Shaping a nanobody against a UPF0102 protein

A methionine sits on a helix of the target, the UPF0102 protein DCX13_03545 from Rhodobacterales, and offers its flexible, nonpolar side chain to several residues of a nanobody at once. All the structures and binding effects described here are computed predictions, not experimental measurements.

Target sequence: MALCEGKGGARVRAERQHRGRAAMLAGKAAEETVERAYRRGGATLRARRWRGESGEIDLVMQGGDGLYFVEVKAAANFERAAASLMPSQMRRIVLAAQEYVGGEPDGALTPMRFDLAMVNGRGEMQVLENAFGEF

Starting nanobody: EVQLVESGGGLVQPGGSLRLSCVGSGRIFGSVWVGWYRQAPGQEPEFLARIIGRSYTVYADSVKGRFTISRDLAKSTVYLQMDYLKPEDTAVYYCNAIDVRGFTEAWGQGTQVTVSS

Structure prediction before any mutation:
């Protein structure tokens, strides 16, 4: 553990660096692609780029079984997109979701799901349901 | 807290194979993302492979088709099967675990892989 913590702090530069050319693909187009896919699956939009005190959530979608809090990552390929989601970001999204559900009828008992939606350089999408944050 | 120990490194000829193991303690199973990185002297660390969630695997382009990540939950072990090794694969290989419920990260101490004739 100890020997890798320094290297963990400098961990995969692509994950920490502002995502260069591939990050331009993460903009509104990637989020719109993901939103449309969720709508085709029957979910409805609750919010885009929702900001709490703890962080920002790219998409909040209402599904039949609860709320889906979606992080959208776009990169040249799915491997890079997945690698860019950091533990600190996962934490901020979960905390922001807890803030969001404070306004829901069931409050903290609101069923929540945290998804990772990945978009590659060709505009193709892959969604990992329940990718993180379940408590 | 997750503690990780790598093993399986060594010297191998070009074209050969090695299997690295990463044994974890604690919750290395369904609530962690597990992966492998490597770092050669004077170079930046390089992502290689990761298991996300239950079974989704991702690979860096540089190793796709040659490296395979897998996991044995009963043994608390993550593997990296490395085939068709090349001299440029020479590096210290590290396993990594991200606890996606507690949002912590653990690294192993690393294991040296040297590909040389």
């Amino acid at each position: 553990m100890a020997l890798c913590e320094g290297k963990g702090g400098a961990r995969v530069r692509a994950e920490r660096q502002h995502r260069g050319r591939a990050a331009m693909l993460a903009g509104k187009a990637a989020e719109e692609t993901v939103e449309r896919a969720y709508r085709r699956g029957g979910a409805t939009l609750r919010a885009r780029r929702w900001r709490g005190e703890s962080g920002e959530i790219d998409l909040v979608m209402q599904g039949g079984d609860g709320l889906y809090f979606v992080e959208v990552k776009a990169a040249a390929n799915f491997e890079r997109a997945a690698a860019s989601l950091m533990p600190s970001q996962m934490r901020r999204i979960v905390l922001a979701a807890q803030e969001y559900v404070g306004g829901e009828p069931d409050g903290a008992l609101t069923p929540m799901r945290f998804d990772l939606a990945m978009v590659n350089g060709r505009g193709e999408m892959q969604v990992l349901e329940n990718a993180f944050g379940e408590f | 807290e997750v503690q990780l120990v790598e093993s399986g490194g060594g010297l191998v000829q070009p074209g050969g194979s090695l299997r690295l193991s990463c044994v974890g303690s604690g919750r290395i199973f369904g609530s962690v993302w597990v992966g492998w990185y490597r770092q050669a002297p004077g170079q930046e660390p390089e992502f290689l492979a990761r298991i996300i969630g239950r079974s989704y695997t991702v690979y860096a382009d540089s190793v796709k088709g040659r490296f395979t990540i897998s996991r044995d939950l009963a043994k608390s072990t993550v593997y990296l099967q490395m085939d068709y090794l090349k001299p440029e694969d020479t590096a210290v290989y590290y396993c990594n675990a991200i606890d996606v419920r507690g949002f912590t990260e653990a690294w192993g101490q690393g294991t040296q892989v040297t590909v040389s004739s």

Residues are numbered sequentially along each chain, not by an antibody scheme. The methionine is the target's Met90, and around it gather the binder's Trp33 in CDR1 and Ile98, Val100 and Phe103 in CDR3. CDR2 covers a strand surface bearing the target's Met118, Gln126 and Leu128. Every mutation is in the binder, and each variant is made from and compared with the best design so far, the incumbent.

The first variant, Tyr56Gln with Ile98Leu, ranks far worse than the start. In CDR2, Tyr56 lies across the strand surface and hydrogen bonds to the target's Gln126, while Ile98 rests against the target's Pro87 and Met90. The variant has no reliable pose, and either the lost ring or the altered branching could be responsible.

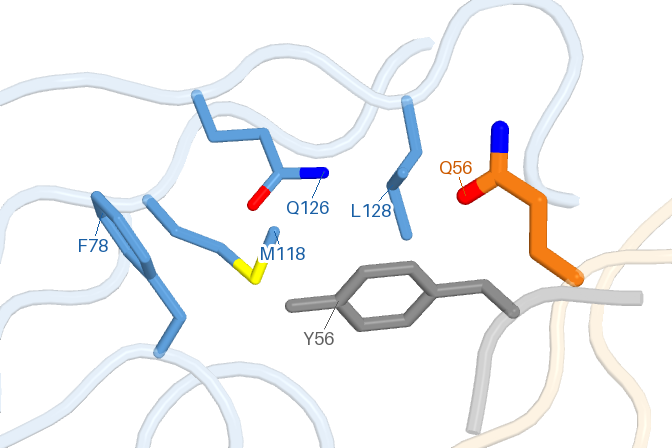
Tyr56Gln, with the old side chain in gray, the new one in orange, and target Phe78, Met118, Gln126 and Leu128 in blue. Throughout, dashed lines are the polar contacts of just the one model drawn; only those that persist from model to model count as bonds in the text.

With Phe103Ser, the modelled interface deteriorates sharply. The phenyl ring contacts the target's Met90, Arg91, Val94 and Gly133. Small, polar serine presumably cannot cover this largely nonpolar patch, and no dependable pose emerges.

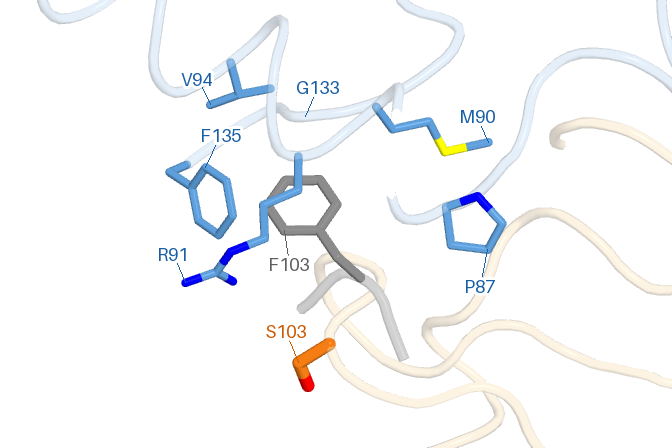
Phe103Ser, laid onto the earlier pose, near target Met90, Arg91 and Val94.

Val34Met with Glu105Asp ranks worse. Neither original residue, in CDR1 and CDR3 respectively, touches the target steadily, and the variant's placement is uncertain, so contacts do not explain the result.

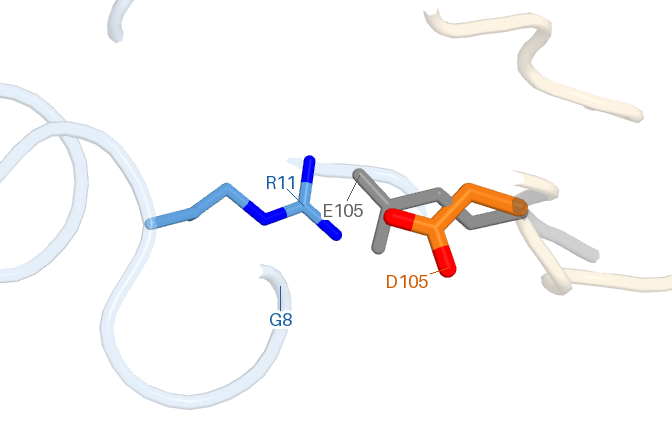
Glu105Asp, laid onto the earlier pose, near target Gly8 and Arg11.

Tyr56Val ranks worse, with no trustworthy pose. Valine is hydrophobic, but it probably lacks the reach to span the target's Met118 and Leu128, and it has no hydroxyl to offer Gln126.

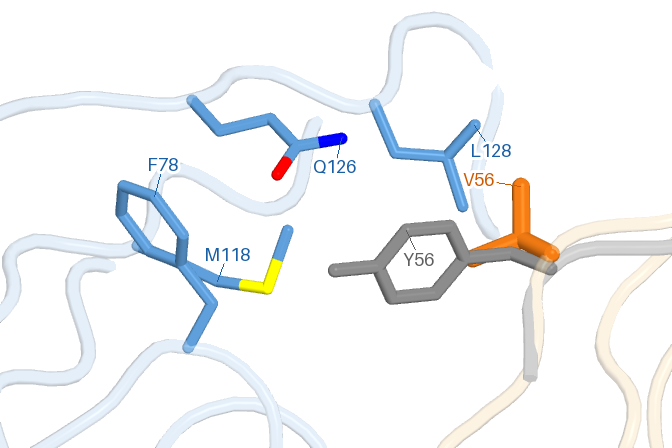
Tyr56Val beside target Met118, Gln126 and Leu128.

Arg101Gln and Phe103Tyr together make the modelled interface deteriorate. In the incumbent, Arg101 of CDR3 hydrogen bonds to the backbone of the target's Glu134 and leans on Phe135. Glutamine is shorter and neutral, while tyrosine brings a hydroxyl toward the helical patch. Either could hurt, and the variant cannot be placed with confidence.

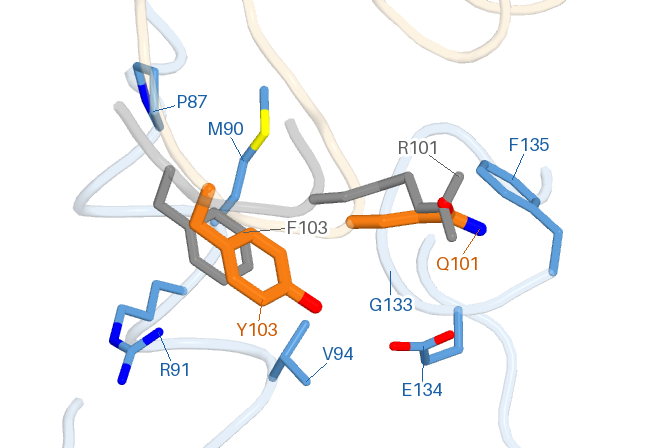
Phe103Tyr and Arg101Gln with target Met90, Val94, Glu134 and Phe135.

Val32His with Val100Thr ranks better and becomes the incumbent. Position 32 in CDR1 has no steady target contact before or after. Threonine, branched like valine, keeps the contacts with the target's Met90 and Phe132 and the backbone-to-backbone hydrogen bond with Gly133. The pose shifts, but these unchanged contacts do not explain the gain, and neither mutation can be credited alone.

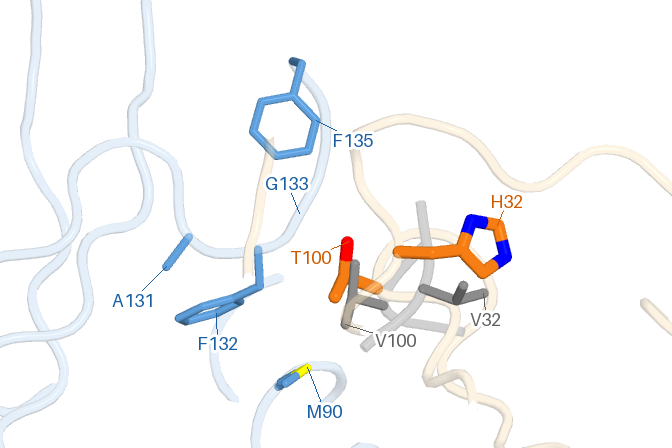
Val100Thr and Val32His with target Met90, Phe132 and Gly133.

Combining Thr100Tyr and Phe103Met gives a variant that ranks far worse and has no reliable pose. A large ring may not fit where threonine meets the target's Met90 and Phe132. Methionine may also be a poor substitute for the flat Phe103 ring, which now covers the target's Pro87, Met90, Arg91 and Val94.

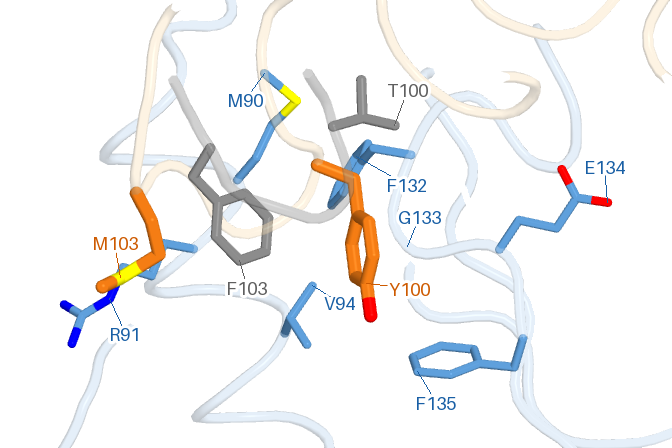
Thr100Tyr and Phe103Met with target Met90, Arg91, Val94 and Phe132.

Gly53Arg, in CDR2, ranks worse. Where glycine has no steady contact, arginine lies against the target's Asn130 and Ala131 and hydrogen bonds to the Asn130 backbone. Elsewhere, however, Phe103 loses the target's Pro87 and framework Trp107 loses the target's Cys4, which may outweigh the local gain.

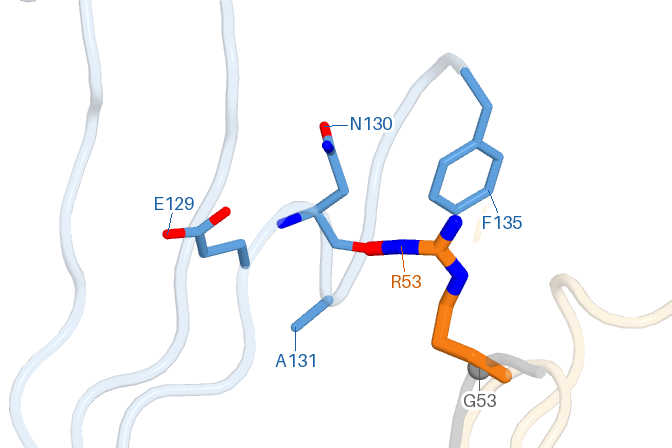
Gly53Arg beside target Asn130 and Ala131.

Under Ile98Leu alone, the modelled interface deteriorates greatly, and the pose becomes uncertain. Leucine matches isoleucine in size but branches one carbon farther from the backbone, so the fit against the target's Pro87 and Met90 seems to depend on shape. This mutation could have sufficed to sink the first variant.

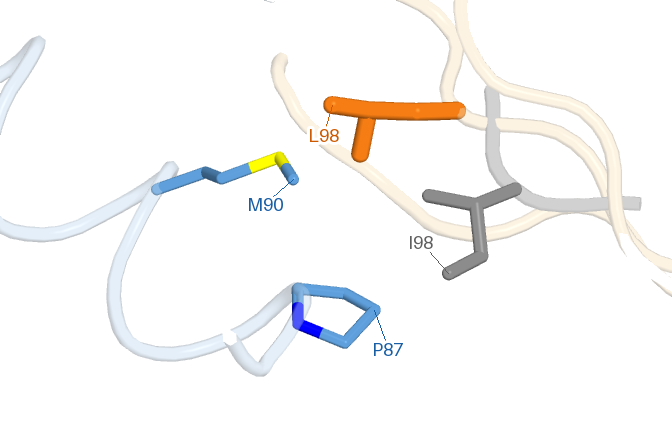
Ile98Leu beside target Pro87 and Met90.

Ser31Val with Thr100Val ranks far worse. Ser31 in CDR1 touches the target's Phe135, Thr100 meets the target's Met90, Phe132 and Gly133, and the variant yields no dependable pose for comparison. Since the starting design accommodates Val100, suspicion falls on Val31, although the pair does not isolate it.

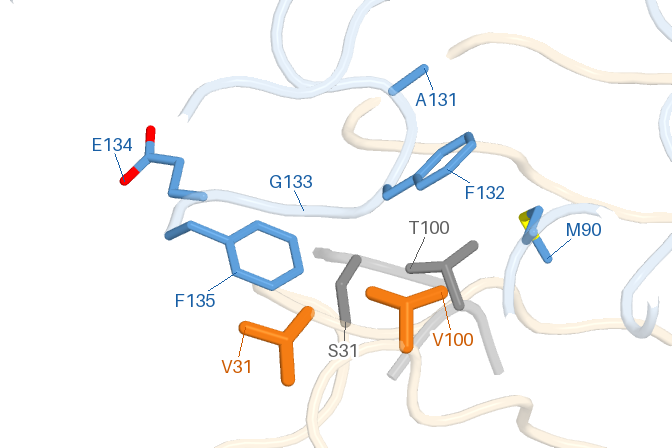
Thr100Val and Ser31Val with target Met90, Phe132 and Phe135.

With Gly102Leu the modelled interface improves, and this variant takes over as incumbent. Neither residue contacts the target steadily, and Tyr56 even loses its hydrogen bond to the target's Gln126. Replacing a flexible glycine might restrain CDR3 in a useful shape, but the contacts offer no explanation.

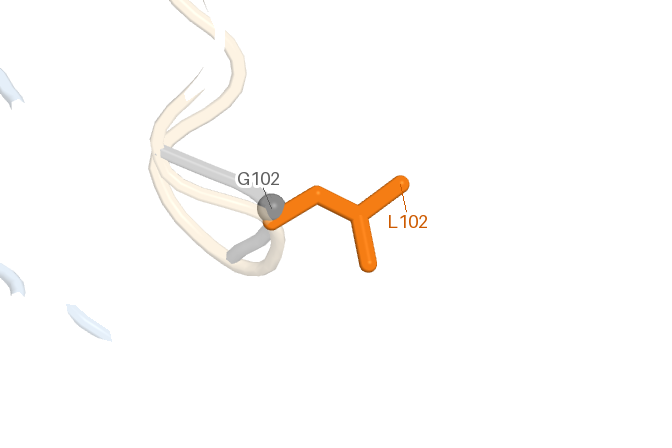
Gly102Leu, with no target residue close enough to be drawn.

The pair Ser31Asp and Arg101Ser ranks worse. Aspartate lies against the target's Phe135, which Ser31 now only grazes, but Ser101 trades arginine's contact with the target's Glu134 for glancing ones along that loop. Trp33 also loses the target's Leu116. A salt bridge gained between framework Lys64 and the target's Glu79 apparently does not compensate.

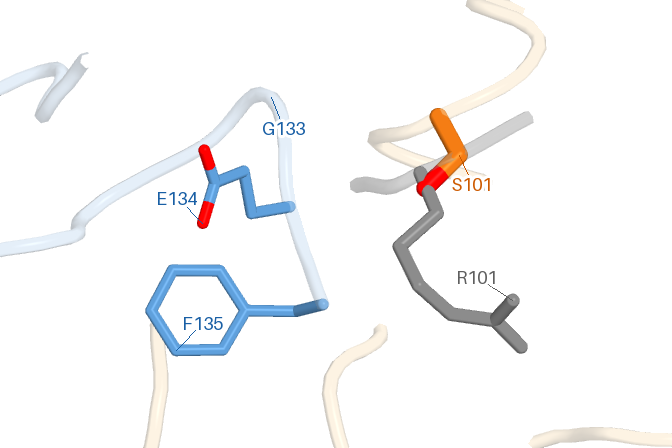
Arg101Ser beside target Gly133, Glu134 and Phe135.

For Ser31Thr with Tyr59Met, the modelled interface deteriorates. Position 31 gives up its faint contact with the target's Phe135, while position 59 in CDR2 merely brushes the target's Glu79 before and after. The Lys64 salt bridge appears again, but Trp33 parts from the target's Leu116 and Thr100 from its Met90, suggesting that nonpolar packing matters more here.

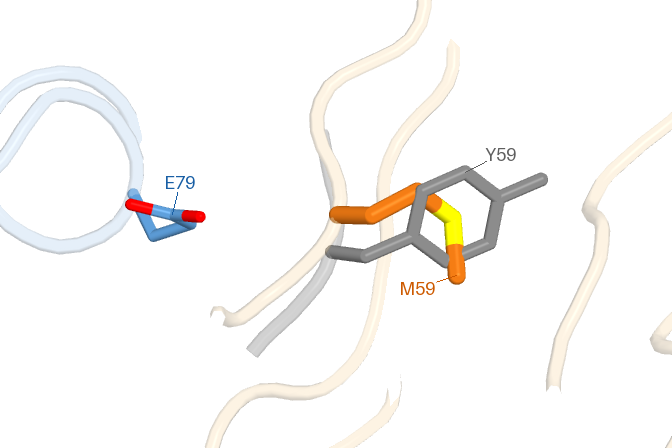
Tyr59Met beside target Glu79.

Gly30Leu with Ile98Val ranks about the same, so the incumbent stays. Position 30 in CDR1 makes no steady contact either way, and Val98 keeps hold of the target's Pro87 and Met90. In a shifted pose, the binder's Arg50 reaches the target's Ala83 and Tyr56 regains its hydrogen bond. Valine shares isoleucine's branch at the beta carbon, which may be why it is tolerated where leucine is not.

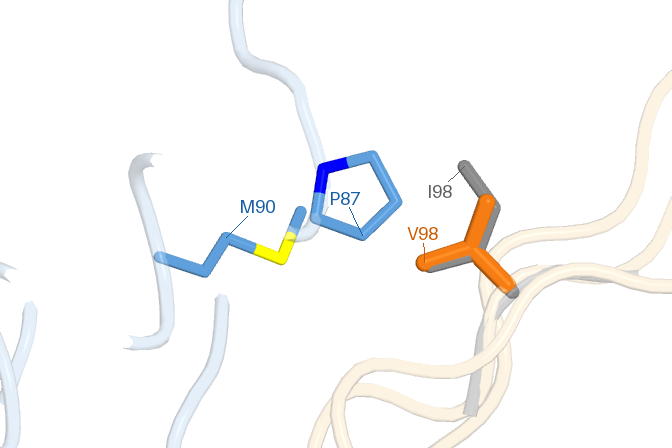
Ile98Val beside target Pro87 and Met90.

A variant carrying Ser31Asp and Gly53Leu ranks far worse. Leucine gains contact with the target's Ala131, but the pose moves and Asp31 has no steady partner. Trp33 loses the target's Leu116 and framework Phe47 loses its Glu79, so the new contact may come at the expense of the overall seating.

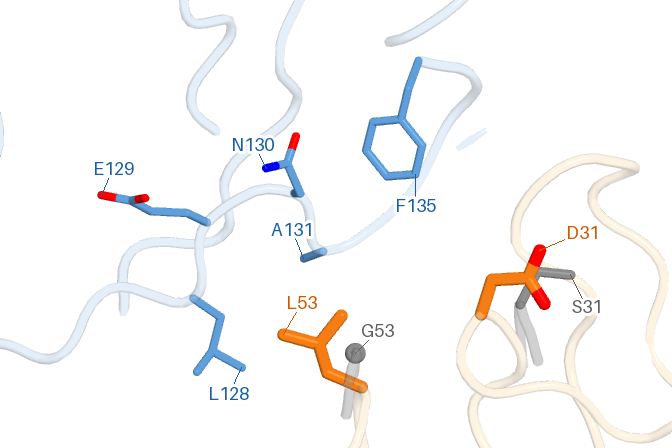
Gly53Leu and Ser31Asp with target Asn130, Ala131 and Phe135.

Tyr56Gly makes the modelled interface deteriorate. Of the ring's contacts with the strands, only a faint touch on the target's Leu128 remains. The binder shifts, bringing its Ile52 to the target's Ala131, its Ser55 to Leu128 and its Arg54 into a salt bridge with Glu134. These gains seem too little to replace the ring, especially as Trp33 loses the target's Leu116 and Thr100 its backbone bond to Gly133.

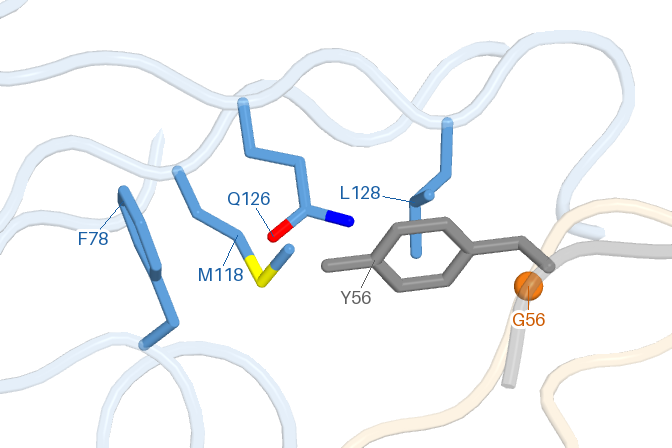
Tyr56Gly beside target Met118, Gln126 and Leu128.

Ile52Met with Gly53Arg ranks better and becomes the incumbent. Met52 keeps the contact with the target's Leu128 and adds Ala82. In a shifted pose, Arg53 hydrogen bonds to the target's backbone at Asn130, Ala131, Gly133 and Glu134, and lies against Asn130, Ala131, Phe132 and Phe135. Its guanidinium group, rich in donors, suits a loop with exposed carbonyls. Trp33 loses the target's Leu85, but Val58 gains the target's Ala82, Arg101 its Phe135, and Phe103 a backbone hydrogen bond to its Arg91. Because Gly53Arg alone ranks worse in an earlier incumbent, its value probably depends on Met52, Leu102 or both.

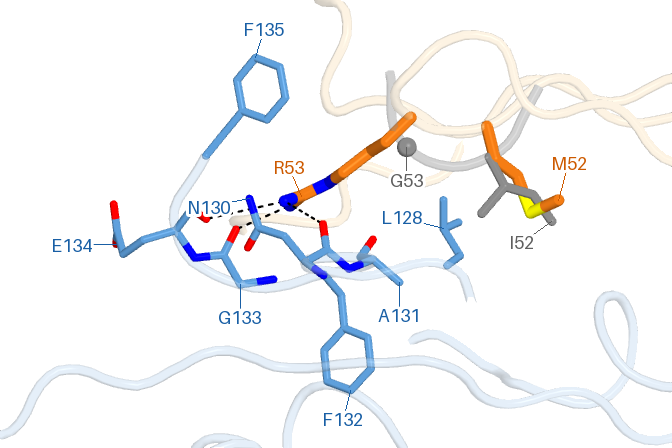
Gly53Arg and Ile52Met with target Leu128 and the loop from Asn130 to Phe135.

This variant is the best overall and ranks far better than the start. It carries Val32His, Ile52Met, Gly53Arg, Val100Thr and Gly102Leu, and its interface is predicted with confidence.

Final nanobody: EVQLVESGGGLVQPGGSLRLSCVGSGRIFGSHWVGWYRQAPGQEPEFLARIMRRSYTVYADSVKGRFTISRDLAKSTVYLQMDYLKPEDTAVYYCNAIDTRLFTEAWGQGTQVTVSS

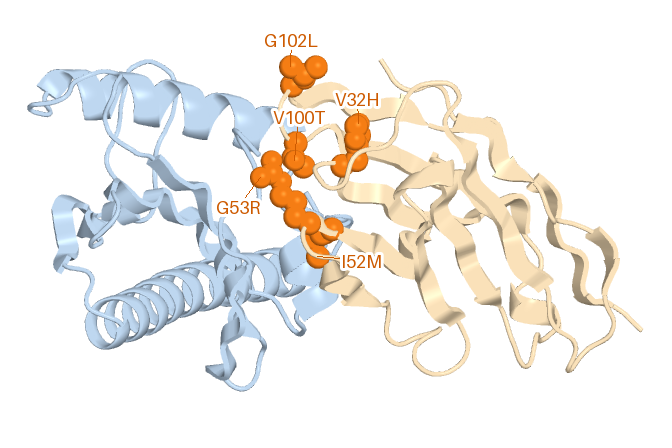
The final complex, with the target in pale blue, the binder in pale orange and the mutated side chains as orange spheres.

The predictions favor a binder that surrounds the target's Met90 with well-fitted side chains: Trp33, which is never varied, a beta-branched hydrophobic residue at 98, a compact residue such as threonine at 100, and phenylalanine at 103. They favor tyrosine at 56 over the target's strands and, in the company of Met52 and Leu102, arginine at 53 to bond with the backbone of the target's terminal loop. His32 accompanies Thr100 in an improvement, though its own role is unclear. The predictions disfavor leucine at 98, serine at 103 and small residues at 56, and, on the weaker evidence of paired mutations, replacing Ser31 or Arg101. They also warn against accepting a new salt bridge at the price of established nonpolar packing.